Biochemist: The target is a bacterial protein containing a Hedgehog N-terminal signalling domain, and the binder is a nanobody.

Target sequence: MLRLKAGVKPKGMQPEILLAIIVARDVCQRLGKECVITSLTDGNHSKNSLHYKGKAVDLRTRDMERGEQAMYRDQMKDRLGDDYDVVLEEDHLHVEFDPK

Starting nanobody: QVQLQESGGGLVQPGGSLRLSCAASGFTFRDYLMSWVRQAPGEGREWVSYISYSGRVTYYADSVKGRFTIARDNVKNTLYLLMDSLKSDDTAVYYCARLDERYLYYFRLEHYDVWGQGTQVTVSS

Structure prediction before any mutation:
Amino acid sequence: MLRLKAGVKPKGMQPEILLAIIVARDVCQRLGKECVITSLTDGNHSKNSLHYKGKAVDLRTRDMERGEQAMYRDQMKDRLGDDYDVVLEEDHLHVEFDPK
Amino acid sequence: QVQLQESGGGLVQPGGSLRLSCAASGFTFRDYLMSWVRQAPGEGREWVSYISYSGRVTYYADSVKGRFTIARDNVKNTLYLLMDSLKSDDTAVYYCARLDERYLYYFRLEHYDVWGQGTQVTVSS
């Protein structure tokens, strides 16, 4: 299942982030976890954040064990390839489209 | 038919090296997560190493980390295990194994649905 957390604003999302979300949903299904989007173009990010350009998404990880979080990160990195940066942060997985 | 076939095993002295190969046929190799698993004489099977679809992500059992390298060639449908600095404790039958597409937990051996016949590696002076 794929869900938006309350307050998440999808307006301005780039198609490349939609691809990342589709991949995330599949990875979560295989982990037996719900895929929850916790931020898109909304929230308080740094001034130059790719979130505000629709080129980033944050995904919930707080309901996962540390090993499951690492598998989530690694599966996302593997499937999306080098045009995406995938960073496991304290309470979410950050995925951004930043082609070389 | 779905098949995995290992090769490259043999007798080697401690400190030596071997390269194992696993030829995959009958399925779309690049769509599957793969592992090497070994079984020492008189023991259960031990997960050794895992590789992701593209080969970008690899994991190793602590007992082999730094000495073994897993790789895959998705054009040739072949999985590899490069074994360096071999020790007597590495003596085992080495199996190539395909993770069932329903699962991601690579350390759960019951989730592997296709196994090769195995290739013997013997490390002895």

Numbering each chain sequentially, where do they meet?

Structural biologist: On a mostly helical patch. In the nanobody's CDR2, S52, Y53, S54 and R56 hydrogen-bond to target D78, while Y50 and Y59 bond to target Q75 and D74. CDR3 covers target R30, L31, E68 and M71. All structures and binding effects here, however plausible, are computed rather than measured.

Biochemist: Can you tell me whether V57T with E101D damages the interface?

Structural biologist: Yes, binding likely suffers. Originally V57 rests against target D74, and E101's backbone bonds to target R30. The mutant cannot be placed reliably, so neither change can be singled out.

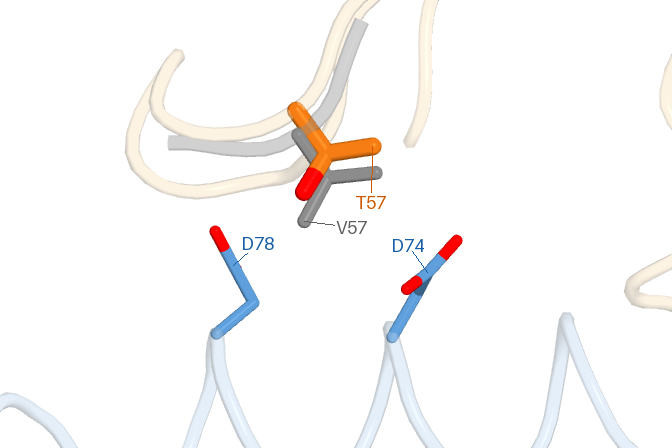
V57T near target D74 and D78, with the old side chain gray, the new one orange and target residues blue. Only one of the repeated predictions is pictured each time, with dashes for its possible hydrogen bonds; a bond that most other predictions lack is treated as absent in the text.

Biochemist: Would S54D with L104F compromise the nanobody's hold?

Structural biologist: Yes, it likely would. S54 bonds to target D78, which might repel an aspartate. L104 nestles against target R30, L31 and Q75, where a ring may fit poorly. The new contacts are uncertain.

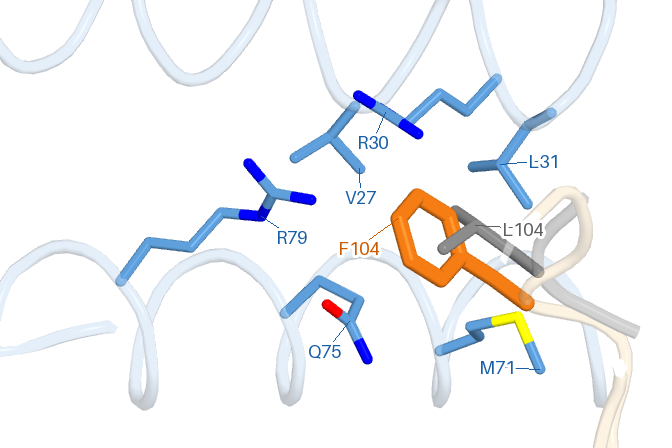
L104F among target V27, R30, L31, M71 and Q75.

Biochemist: Would the S54F, Y59F mutant outcompete the running best?

Structural biologist: Plausibly not; they look evenly matched. F54 keeps the backbone bond to target D78 and leans on D78 and R79, while binder R56 gains contacts. F59, lacking a hydroxyl, loses its bond to target D74. Gains and losses may cancel, and neither change is kept.

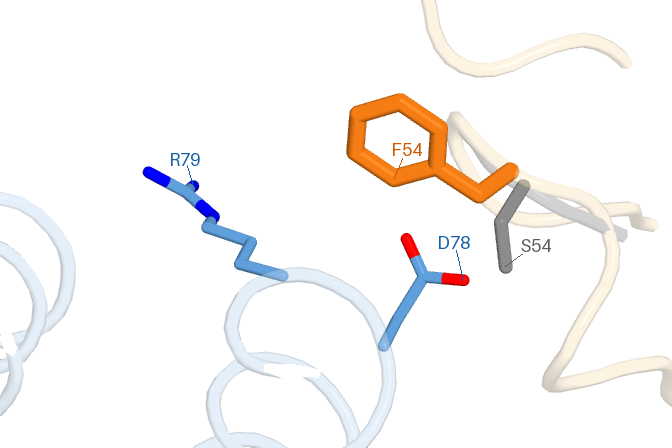
S54F beside target D78 and R79.

Biochemist: I'm curious whether Y53I with Y105F leaves the target bound more firmly.

Structural biologist: No, less firmly, as predicted. The tyrosine side chains bond to target R30 and E68 respectively, and neither replacement can. That might matter, but there is no dependable model to check.

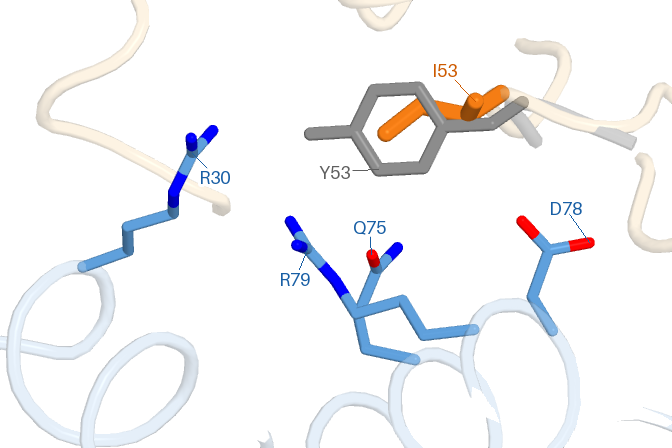
Y53I near target R30, Q75, D78 and R79.

Biochemist: How would you describe the impact of Y53E with R102W on binding?

Structural biologist: Negative, most likely. Y53 lies against target R79, while R102 only grazes target R30. Glutamate might be unwelcome near target D78, though the mutant's placement is unresolved.

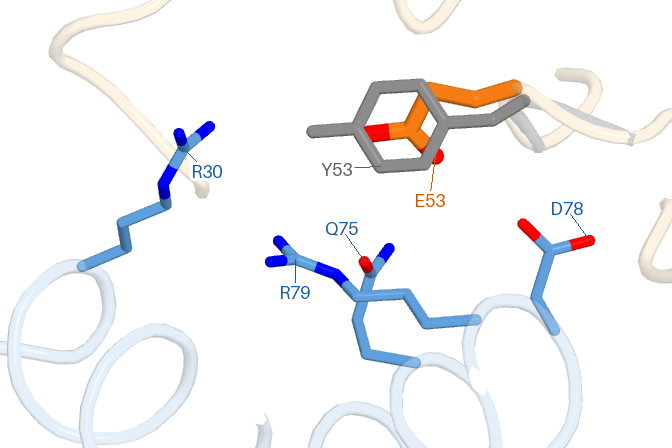
Y53E laid onto the earlier design's pose, with target R30, Q75, D78 and R79.

Biochemist: Does V57N with L104I represent an improvement?

Structural biologist: No, a predicted regression, with no trustworthy structure. Isoleucine branches closer to the backbone and may fit leucine's place beside target L31 poorly, but asparagine near target D74 could also contribute.

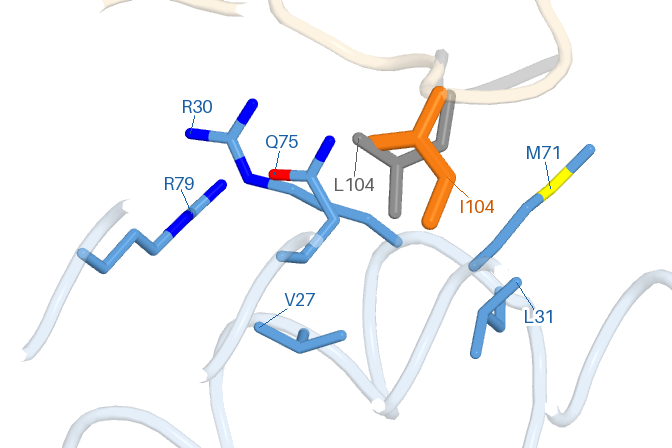
L104I among target V27, R30, L31, M71 and Q75.

Biochemist: Does Y53W with G55R damage the interface?

Structural biologist: Yes, binding likely suffers. G55 just brushes target D78, which Y53's backbone bonds to. Enlarging both might crowd the loop, although the resulting geometry is unclear.

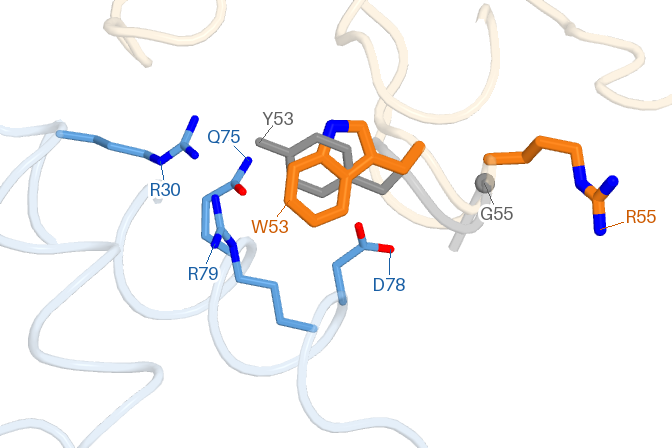
Y53W and G55R near target R30, Q75, D78 and R79.

Biochemist: Would R102A with Y106M compromise the hold?

Structural biologist: Yes, probably. R102 hardly meets target R30, whereas Y106 rests on target M71. Losing that ring may be costly, but no reliable arrangement emerges to support the idea.

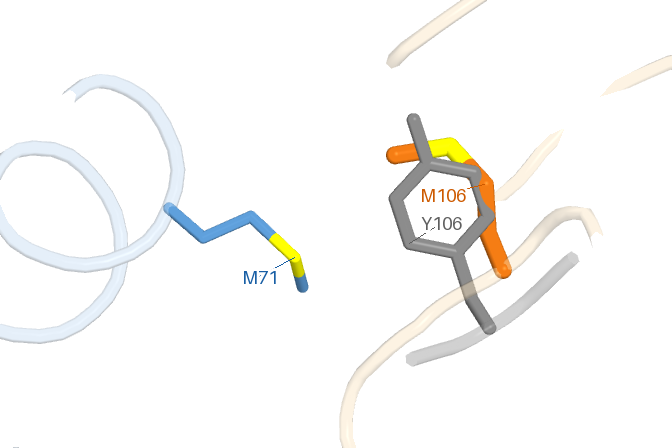
Y106M beside target M71.

Biochemist: Would the Y50V, Y53W mutant outcompete the running best?

Structural biologist: Plausibly not; they look level. V50 loses the bond to target Q75. W53 exchanges hydrogen bonds for packing against target R30, Q75 and R79, and binder L104 gains a backbone bond to target R30, perhaps compensating. So tryptophan seems tolerable in this pairing, but the starting design remains the running best.

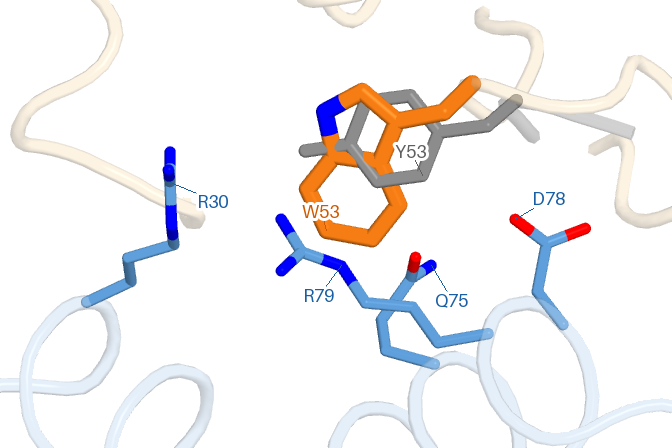
Y53W near target R30, Q75, D78 and R79.

Biochemist: Does Y105D with Y106R leave the target more firmly bound?

Structural biologist: No, less firmly, by prediction. Both tyrosines lie against target M71. Charged replacements plausibly suit that greasy side chain poorly, and target E68 might repel D105, though their positions are uncertain.

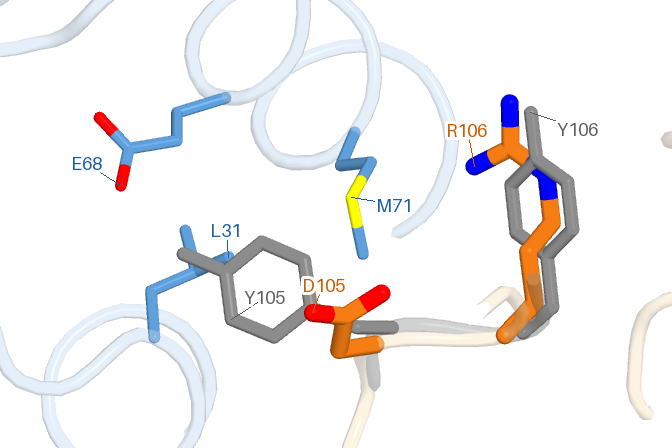
Y105D and Y106R near target L31, E68 and M71.

Biochemist: What is the impact of S54L, E101D and Y106F together?

Structural biologist: Negative, most likely. Leucine lacks the hydroxyl that bonds to target D78, but so does the phenylalanine tolerated there earlier. Without a credible structure, the contacts don't explain this result.

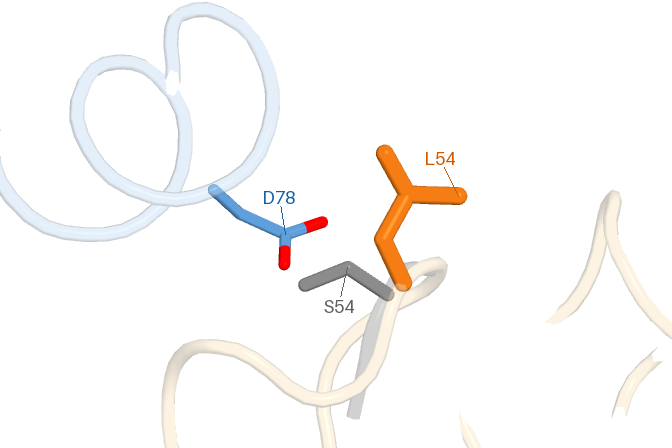
S54L beside target D78.

Biochemist: Is R56Y with Y106I an improvement in binding?

Structural biologist: No, a computed regression. Tyrosine cannot reproduce R56's salt bridge to target D82, and isoleucine removes the ring lying on target M71. Either could matter; the new interface is undetermined.

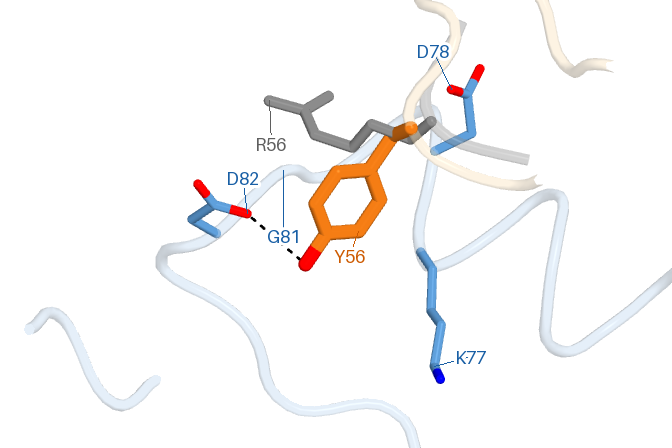
R56Y near target K77, D78, G81 and D82.

Biochemist: Can you say whether S52T with Y53S damages the interface?

Structural biologist: Yes, binding likely suffers. S52 bonds to target D78, and threonine retains a hydroxyl. Serine at 53 may be too short to reach partners such as target R30, but the model is too uncertain to tell.

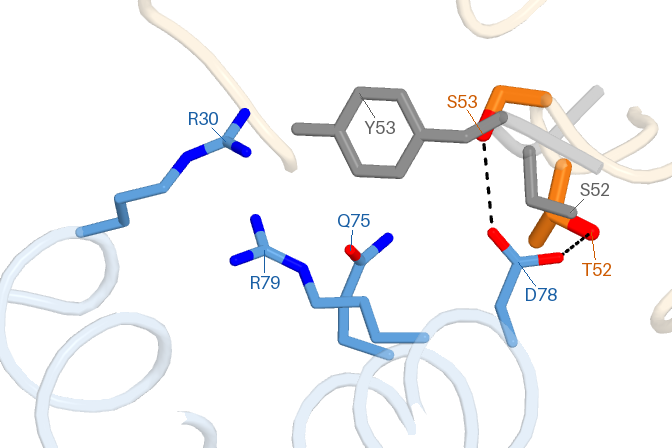
Y53S and S52T near target R30, Q75, D78 and R79.

Biochemist: Would L33Q, S52H and Y105M compromise the hold?

Structural biologist: Yes, likely so, and no clear placement emerges. L33, in CDR1, only skims target Q75. Histidine might crowd target D78 where serine fits, and methionine gives up tyrosine's means of bonding to target E68.

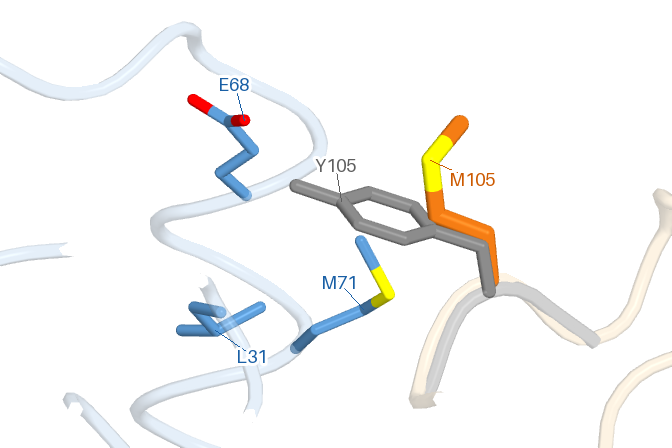
Y105M laid onto the earlier design's pose, with target L31, E68 and M71.

Biochemist: Would the E101D, Y105H mutant outcompete the running best?

Structural biologist: Yes, plausibly it would, and it becomes the running best. D101 preserves the backbone bond to target R30. H105 still bonds to target E68 and touches M71, and now meets target L31 too. A compact polar ring may suit this partly greasy, partly charged spot. E101D also appears in losing mutants, but neither change is tested alone.

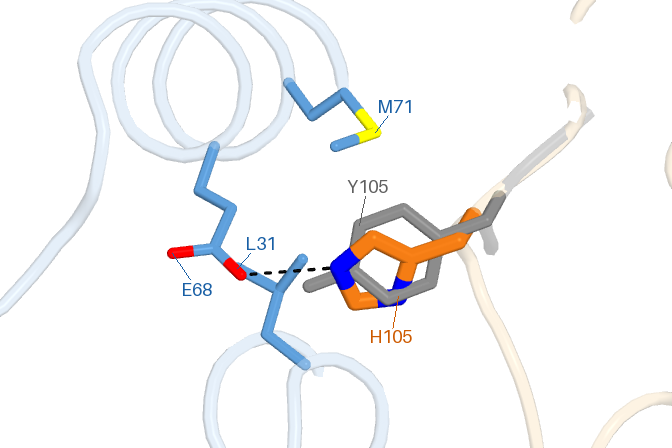
Y105H near target L31, E68 and M71.

Biochemist: I'm curious whether adding S52T, Y53Q and V57E leaves the target bound more firmly.

Structural biologist: Yes, far more firmly in the prediction, and all three are carried forward. T52 keeps the bond to target D78 and adds contact with D74. Q53 trades tyrosine's contacts for a hydrogen bond to target Q75. E57 lies against target D74 and K77, whose positive charge may offset the repulsion between the acids.

Nearby, binder Y50 switches its bond from target Q75 to D74, and binder Y59 loses its bond to D74. Binder L33 and Y50 both settle against target M71. The gain may come from this collective rearrangement, since S52T paired with Y53S fares poorly.

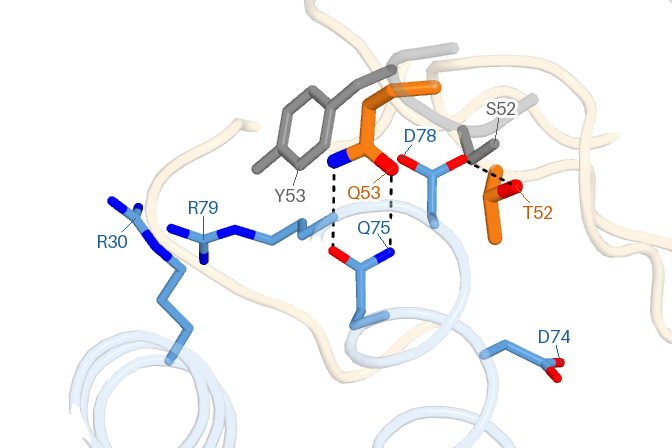
Y53Q and S52T near target R30, D74, Q75, D78 and R79.

Biochemist: Does adding D31R with H111F represent an improvement?

Structural biologist: Yes, a predicted improvement, and both are kept. Neither binder position, 31 in CDR1 or 111 in CDR3, touches the target consistently before or after, so contacts don't explain the gain.

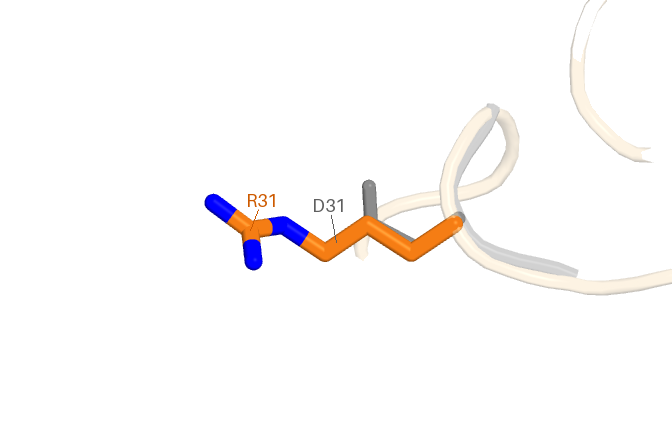
D31R, with no target residue close enough to be drawn.

Biochemist: Which design is best overall?

Structural biologist: That one, carrying D31R, S52T, Y53Q, V57E, E101D, Y105H and H111F. It is predicted to bind far better than the start, and its interface is modelled with confidence.

Final sequence: QVQLQESGGGLVQPGGSLRLSCAASGFTFRRYLMSWVRQAPGEGREWVSYITQSGRETYYADSVKGRFTIARDNVKNTLYLLMDSLKSDDTAVYYCARLDDRYLHYFRLEFYDVWGQGTQVTVSS

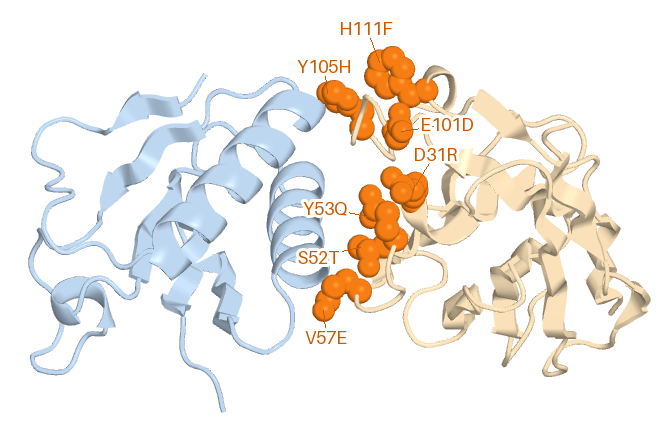
The whole final complex, with the target pale blue, the binder pale orange and side chains that differ from the start as orange spheres.

Biochemist: What does this target want from a binder?

Structural biologist: The predictions favor a largely polar CDR2: small hydroxyl side chains at 52 and 54 for target D78, tyrosine at 50 for target D74, glutamine at 53 for target Q75, and arginine at 56 for target D82. Glutamate at 57 is accommodated beside target K77.

In CDR3 they favor covering the target's hydrophobic V27, L31 and M71, using leucine at 104, histidine at 105 and tyrosine at 106. The backbones of 101 and 104 bond to target R30. In the final model, H105 bonds to target L31's backbone instead of E68, which binder F107 now touches.

They disfavor mutants that reshape L104, replace Y106 or R56, or put charged side chains against target M71. Every mutant combines changes, so these are cautions about combinations, and no single substitution is shown to be responsible.